Mutating a nanobody against a WYL domain-containing protein

An aspartate on a target loop stands out at this site, taking backbone hydrogen bonds from three consecutive residues of the starting nanobody. The target is a WYL domain-containing protein from Pirellulaceae. All structures and effects described here come from computer predictions, not from measurements.

Target: MNRIKSSQQASSRSHAISRVRQQVSKAMRDPDRWVIRITYRDADGVVTDRRVSPTRWKNDYLFRALCTGRGDHRQFDIRRIESIKLDNAADVLMHEGVIKK

Starting nanobody: QVKLEESGGGLVQAGGSLRLSCAASERSLRFLPVAWFRQAPGAEREFVAVILGMRGGPYYADSVKGRFTISRDNAKVTVYLQMNNLKREDTAVYFCAVIDLFATGSNLLDNAYWGQGTQVTVSS

Modelled complex:
């Protein structure tokens, strides 16, 4: 039981990281259409929930993203992303009442 | 401090054309969606068009679709609204807004950067 459970957790974590990488890359390839919304735990344990726009990979785990409307960039580690959603920017604007009809 | 400057408004006969411009003071805003809104006297502000980034969108209100075109220049400094086949119903003050998708608040329009507006008046 414990070995099987441990193996399934390792495989699930690997698939989760792979899915995060795919979603970050998708948003990076078409930043006009996609933003990502992430829950992120930094090295100090501080949790944030924010929209970011990935701009480039630094390596297999680290990417840089626009994180403010004033063009500030931050580095993110996909292993520290606790949740991720790929948001269509137009859908966000419709939901928030910017786009109507 | 962020500043938006609208220009290009004026008086035009029905069926005519105008091009509005919206220039942001900071190039850092060039990645954000830019929307045009309009407000006629006694009416609520209504959405006209939005461009999401370089090529994202554009999206239009049904009332202007096919007549208005939103675009962004190559340097992404200025957003344009080309208004063709203007009608009396298009008479309004036109505002540009830069939408901060990264704002932590829930109301994007309240957190947007707004211009002062430019008057468009369409005579018959």
């Amino acid at each position: 039981m414990n070995r099987i459970k441990s193996s399934q957790q390792a495989s699930s974590r690997s698939h989760a990281i792979s899915r995060v990488r795919q979603q970050v890359s998708k948003a990076m390839r078409d930043p006009d259409r996609w933003v990502i919304r992430i829950t992120y735990r930094d090295a100090d344990g501080v949790v944030t929930d924010r929209r970011v726009s990935p701009t480039r990979w630094k390596n297999d785990y680290l990417f840089r993203a626009l994180c403010t409307g004033r063009g500030d960039h931050r580095q993110f580690d996909i292993r520290r992303i606790e949740s991720i959603k790929l948001d269509n920017a137009a859908d966000v604007l419709m939901h928030e009442g910017v786009i109507k009809k | 401090q962020v500043k938006l400057e609208e220009s290009g408004g004026g008086l035009v006969q029905a069926g005519g054309s105008l091009r509005l411009s919206c220039a942001a003071s900071e190039r850092s805003l060039r990645f954000l969606p830019v929307a045009w809104f309009r407000q006629a006297p006694g009416a609520e502000r209504e959405f006209v068009a939005v461009i999401l980034g370089m090529r994202g969108g554009p999206y239009y209100a049904d009332s202007v679709k096919g007549r208005f075109t939103i675009s962004r220049d190559n340097a992404k400094v200025t957003v344009y609204l080309q208004m063709n086949n203007l009608k009396r119903e298009d008479t309004a003050v036109y505002f540009c807004a830069v939408i901060d998708l990264f704002a932590t608040g829930s109301n994007l329009l309240d957190n947007a950067y707004w211009g002062q507006g430019t008057q468009v008046t369409v005579s018959s």

Numbering runs sequentially along each chain, without an antibody scheme. Mutations are always in the nanobody, and the residues they contact belong to the target. Each mutant is built on and compared with the incumbent, the best design so far, and its mutations carry forward only if it replaces that design.

1. What do I99L and F102M do in CDR3? I99 touches target L93 and V98, while F102 lies against target R51 to S53 and L66 to G69. The pair is predicted to be damaging. L99 loses L93, and M102 loses S53 and G69. A flexible methionine probably covers this patch less well than a ring, though either mutation could be responsible.

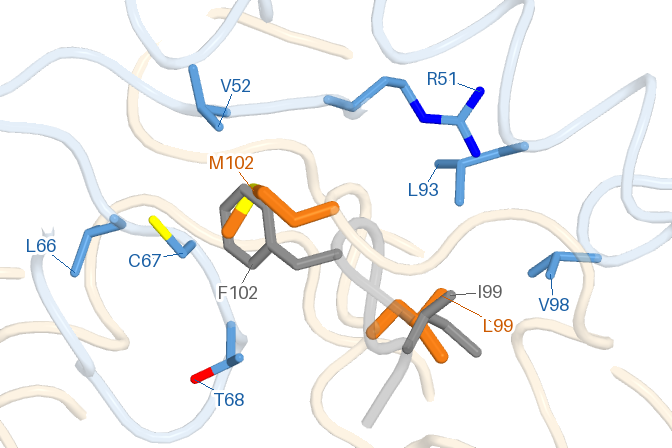
F102M and I99L near target R51, L66, L93 and V98, with old side chains gray, new ones orange and target residues blue. In every panel, a dashed line is a polar contact in that particular model; the text follows the consensus of the predictions, so the two can differ.

2. What if I99L comes with F102D, replacing the same contacts? The mutant is far less likely to bind, by the model, and has no reliable placement. Only position 102 differs from the previous mutant, suggesting that a short, charged side chain is costly to bury against target V52 and L66.

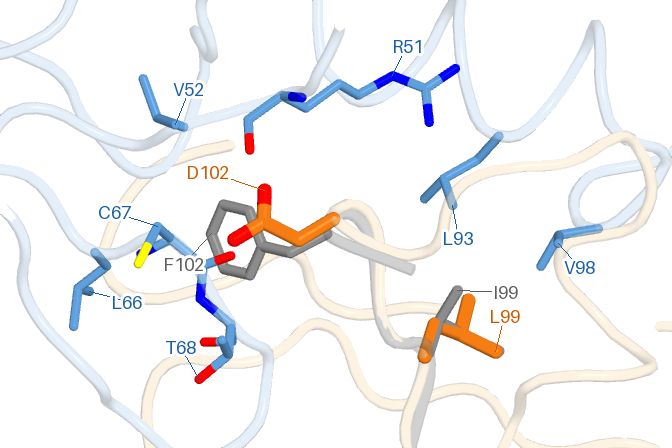
F102D and I99L, laid onto the earlier design's pose, near target R51, L66 and V98.

3. How do L32F and T104V fare? L32 in CDR1 touches target G69, and T104 in CDR3 has no lasting contact. The pair is predicted to be highly advantageous and becomes the incumbent. F32 covers G69 and G71, while V104 meets target R37, R50 and R51. Glycines leave backbone exposed for a ring, and arginine stems offer nonpolar surface, so both may contribute.

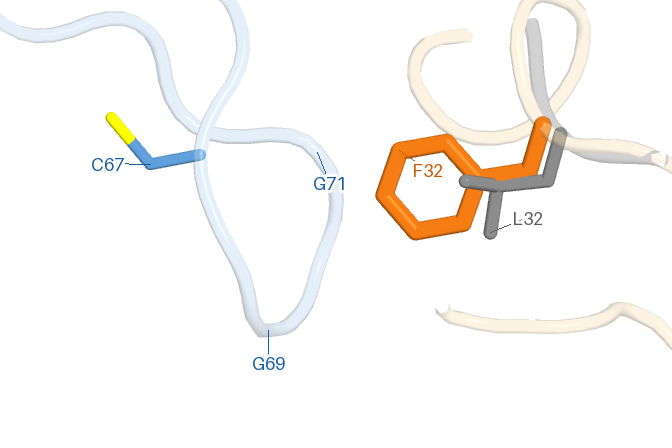
L32F beside target C67, G69 and G71.

4. What about L52M and F102Y? L52 in CDR2 rests on target A89 and L93, and F102 on R51 to S53 and L66 to T68, its patch from here on. The pair is predicted to be harmless, without gain. M52 adds target D32, and Y102 keeps the same neighbours, so there seems to be room for a hydroxyl.

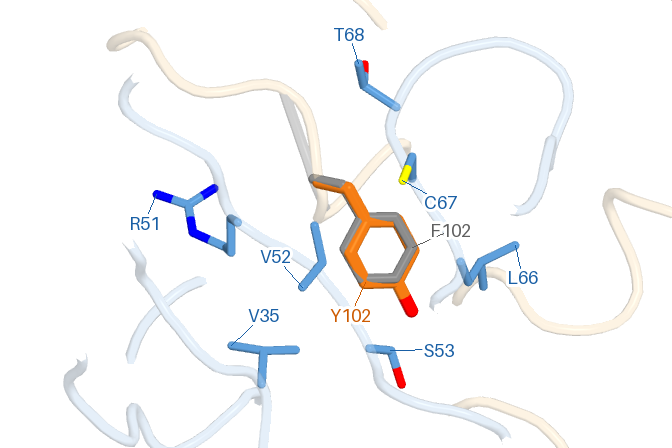
F102Y among target R51, V52, S53, L66 and T68.

5. What follows from F31N and L101I? F31 touches target L66. L101 contacts target A89, V92 and L93, and its backbone bonds to R51. By the model, this mutant is more likely to bind, and it takes over as incumbent. Both positions keep their partners, and nanobody K65 comes near the like-charged target K101, so the contacts do not explain the gain.

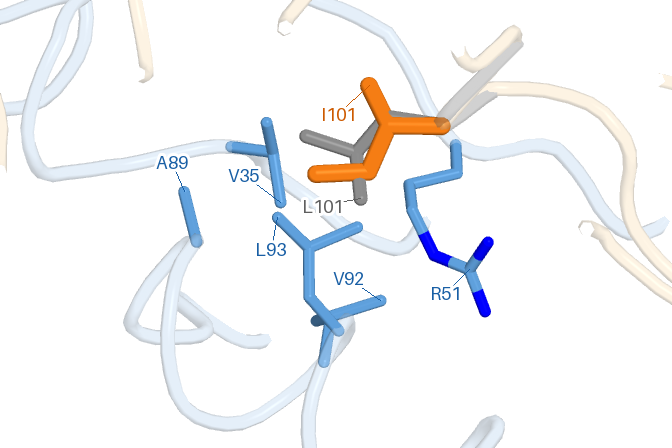
L101I beside target R51, A89, V92 and L93.

6. What is the effect of S28K, L52E, A103P and V104A? S28 bonds to the backbone of target R70, L52 touches A90 and L93, A103 grazes R51 and T68, and V104 meets the three arginines. The set is predicted to be very harmful. K28 keeps its bond and P103 gains one to R51, but E52 loses L93, and A104 trades the arginines for D49. Nanobody E26 also loses its salt bridge to R70. Reduced nonpolar contact is a plausible cause.

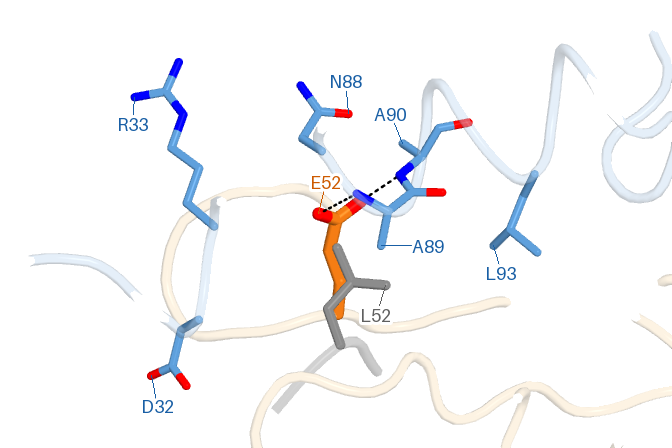
L52E near target D32, A89, A90 and L93.

7. How does CDR2 respond to G53Y and M54H? G53 only brushes target D32, to which the M54 backbone bonds. The prediction is that both together are tolerated, with no improvement. Y53 hydrogen-bonds to target P31, D32 and S53, and H54 keeps the D32 bond. Nanobody P33 and L52 lose L93 and A90 respectively, perhaps cancelling the gains.

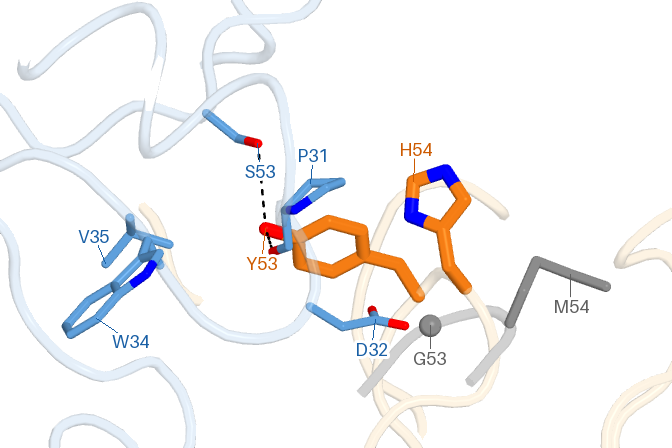
G53Y and M54H beside target P31, D32 and S53.

8. What happens with E26Q, P33Y, F102W and L108K? E26 pairs with target R70, P33 touches L93, F102 covers its patch, and L108 touches E96 and V98. Severe damage is predicted, and no dependable complex emerges. Lost charge pairing, crowding by larger rings or a lysine beside V98 could each be responsible.

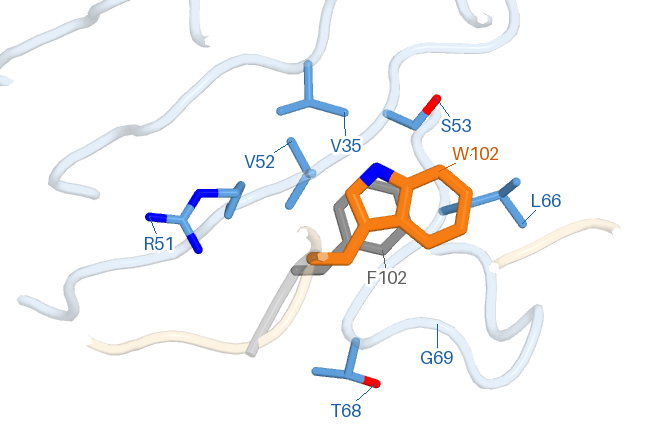
F102W near target R51, V52, L66 and T68.

9. How do V50Y and L52F behave in CDR2? V50 touches target I99, and L52 touches A90 and L93. The model makes binding much less likely. Y50 adds L93, while F52 moves to D32, V35 and A89. Across the interface, nanobody E26, S28 and L29 lose contacts with target R70, hinting that the added bulk shifts the whole nanobody.

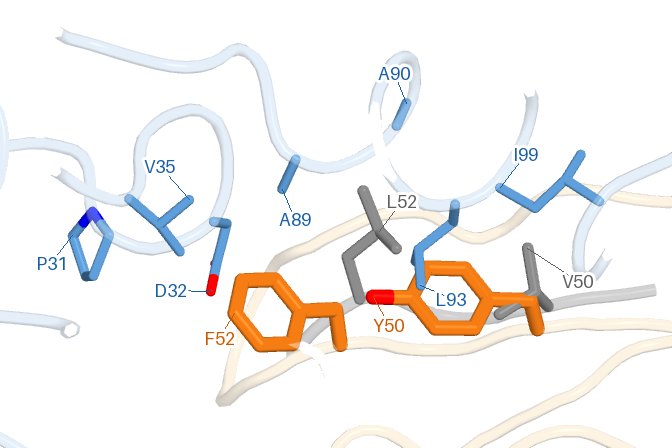
L52F and V50Y near target V35, A89, L93 and I99.

10. What comes of S28Q, G53N, R55N and F102Q? S28 bonds to target R70, G53 brushes D32, the R55 backbone bonds to D32, and F102 covers its patch. The combination is predicted to be strongly damaging. Both asparagines bond to D32 through their backbones, but Q28 loses R70. Q102 bonds to R51 and L66 while packing only against R51, probably a poor trade for a ring, although it is one change among four.

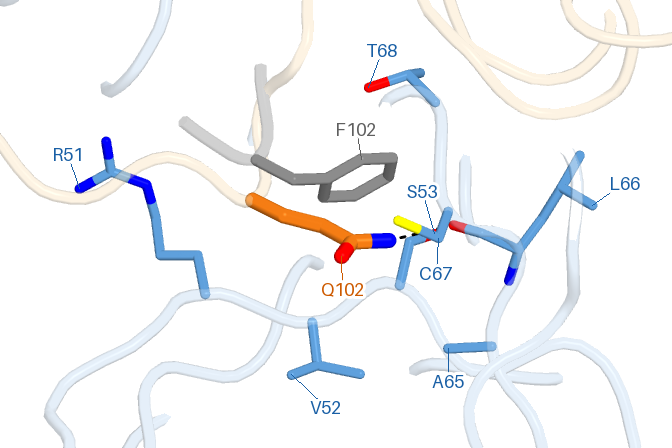
F102Q near target R51, V52, L66 and T68.

11. What about G53E, at the glycine skimming target D32, with F102Y on the patch? The predicted effect is neutral. E53 gains a backbone bond to D32, and Y102 again preserves the ring's contacts. Backbone bonding needs no particular side chain, which may be why an acid is accepted near an aspartate.

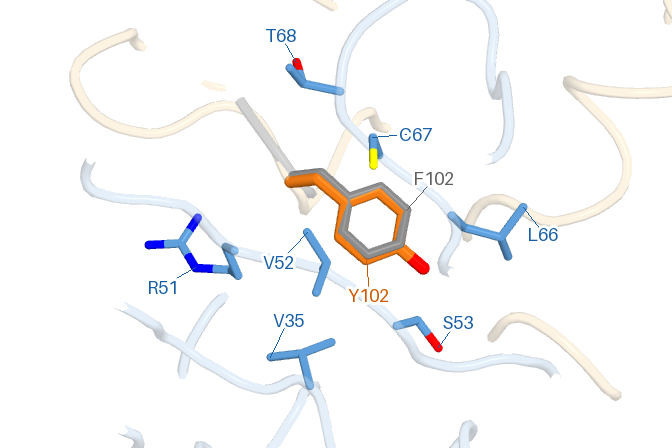
F102Y against target R51, S53, L66 and C67.

12. How do G56N and D100E turn out? The G56 backbone bonds to target D32, while D100 in CDR3 bonds to T68 and the G69 backbone. They are predicted to be very harmful. N56 loses its bond, E100 keeps G69 but loses T68, and the salt bridge to R70 goes. The CDR2 turn may need glycine's flexibility, or T68 may need the shorter acid.

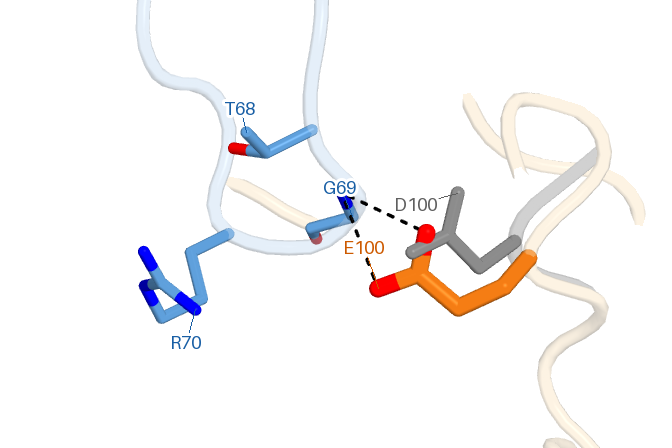
D100E beside target T68, G69 and R70.

13. What do E26P, V50A, G53Y and L108Y do together? The original residues respectively pair with target R70, touch I99, brush D32, and contact E96 and V98. Binding becomes less likely, by the model. Y53 reaches P31 and L66, Y108 adds V92 and a bond to R51, and A50 still touches I99, but P26 cannot form the salt bridge. G53Y was tolerated earlier, so the cost more probably lies among the other three.

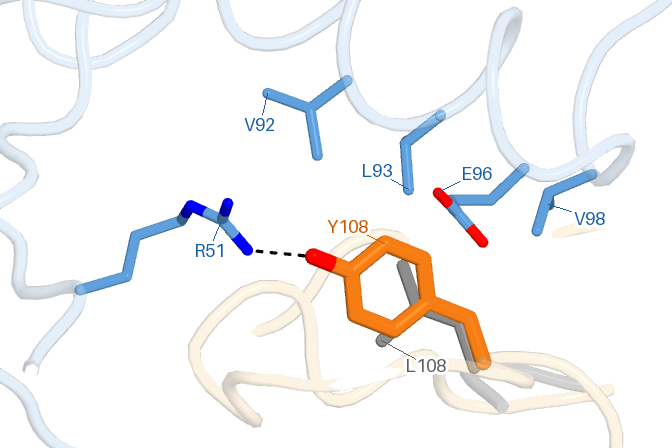
L108Y near target R51, V92, E96 and V98.

14. What results from L29Q with F102Q? L29 in CDR1 leans on target R70, and F102 covers its patch. The pair is predicted to be highly damaging. Q29 merely grazes G69, and nanobody E26 and S28 also lose their bonds to R70. Q102 bonds to the backbone of L66, C67 and T68, but these bonds apparently cannot compensate for removing two hydrophobic side chains.

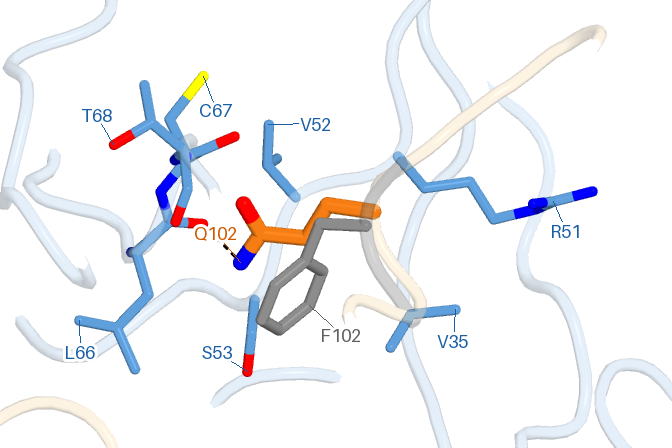
F102Q beside target R51, L66, C67 and T68.

15. What about G53R and A103G? G53 lightly touches target D32, and A103 does the same to R51 and T68. The mutations are predicted to be tolerated, leaving the incumbent in place. R53 reaches P31 and L66 and bonds to D32 through its backbone, as G103 does to R51. No salt bridge appears, and lost contacts with A90 and L93 may offset the additions.

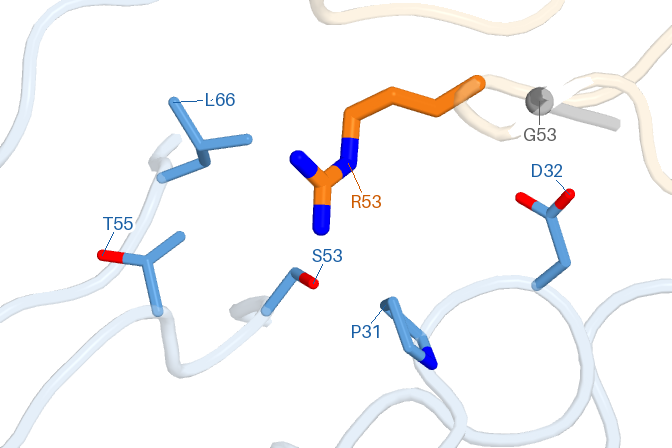
G53R near target P31, D32 and L66.

16. How do L52M, G53W, G57T and F102Y combine? L52 touches target A90 and L93, G53 brushes D32, G57 has no stable partner, and F102 covers its patch. The set is predicted to be helpful and becomes the incumbent. W53 spans target P31, D32, V35, S53 and A89, and T57 adds hydrogen bonds to D32. M52 and Y102 repeat their contacts from mutant 4, where they were neutral, so the gain probably comes from W53, T57 or both.

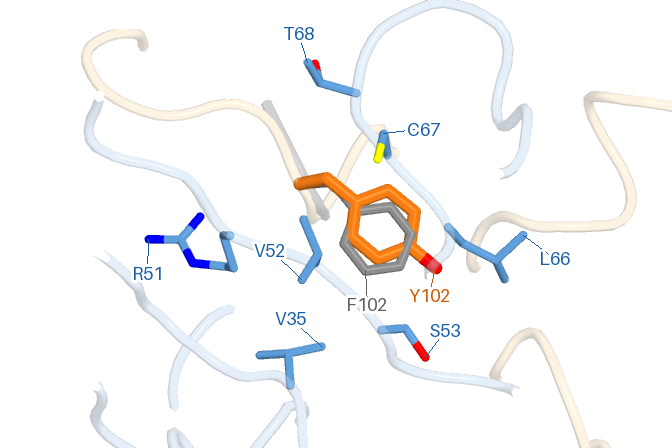
F102Y among target V35, R51, S53 and L66.

17. What follows from M54F, R55G, Y102F and V104T? M54 and R55 touch target P31 and bond to D32, with R55 also bonding to R29. Y102 covers the patch, and V104 meets the arginines. The model finds binding about as likely as before, so the incumbent stays. The D32 backbone bonds survive, F102 matches tyrosine's contacts, and T104 keeps R37 and R51 while bonding to D49. These positions seem to accept substitutes that preserve their main contacts.

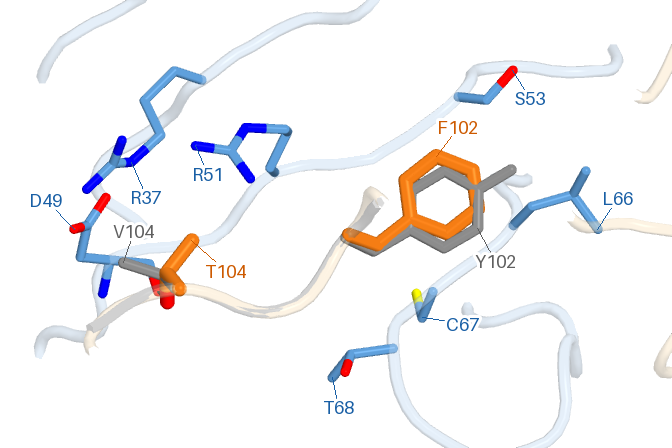
Y102F and V104T near target R37, D49, R51 and L66.

The best design is mutant 16, carrying F31N, L32F, L52M, G53W, G57T, L101I, F102Y and T104V. Its modelled interface is confident, and it is predicted to be far more likely to bind than the start.

Final nanobody: QVKLEESGGGLVQAGGSLRLSCAASERSLRNFPVAWFRQAPGAEREFVAVIMWMRGTPYYADSVKGRFTISRDNAKVTVYLQMNNLKREDTAVYFCAVIDIYAVGSNLLDNAYWGQGTQVTVSS

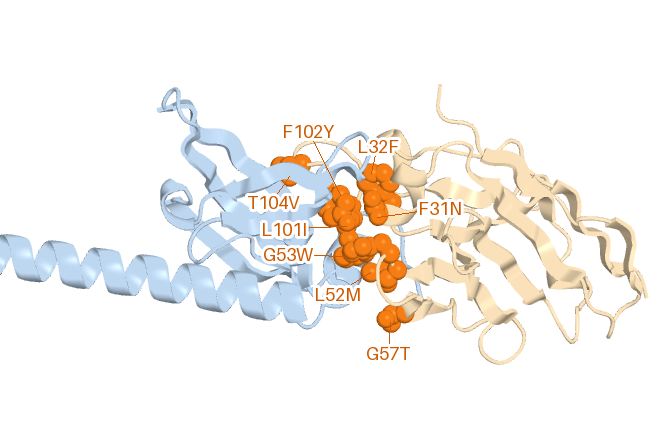
The final complex, with the target pale blue, the nanobody pale orange and side chains that differ from the start as orange spheres.

The predictions favor phenylalanine or tyrosine at nanobody position 102, against target R51 to S53 and L66 to T68. Nearby they favor F32 over the target's glycine loop, D100 bonded to T68 and G69, and valine or threonine at 104 by the arginines. Leucine or methionine at 52 and isoleucine at 101 suit the target helix bearing A89 and L93, while nonpolar residues at 47, 50 and 99 cover target V98 and I99. Target D32 is best served by CDR2 backbone bonds, with G56 retained and W53 and T57 alongside. Side chains at 53 to 55 can vary considerably.

The predictions argue against aspartate, glutamine, methionine or tryptophan at 102, an acid at 52, paired rings at 50 and 52, and combining G56N with D100E. Lost contact with target R70 also recurs among the poorer mutants. Since every mutant changes several positions, these preferences for individual residues remain inferences.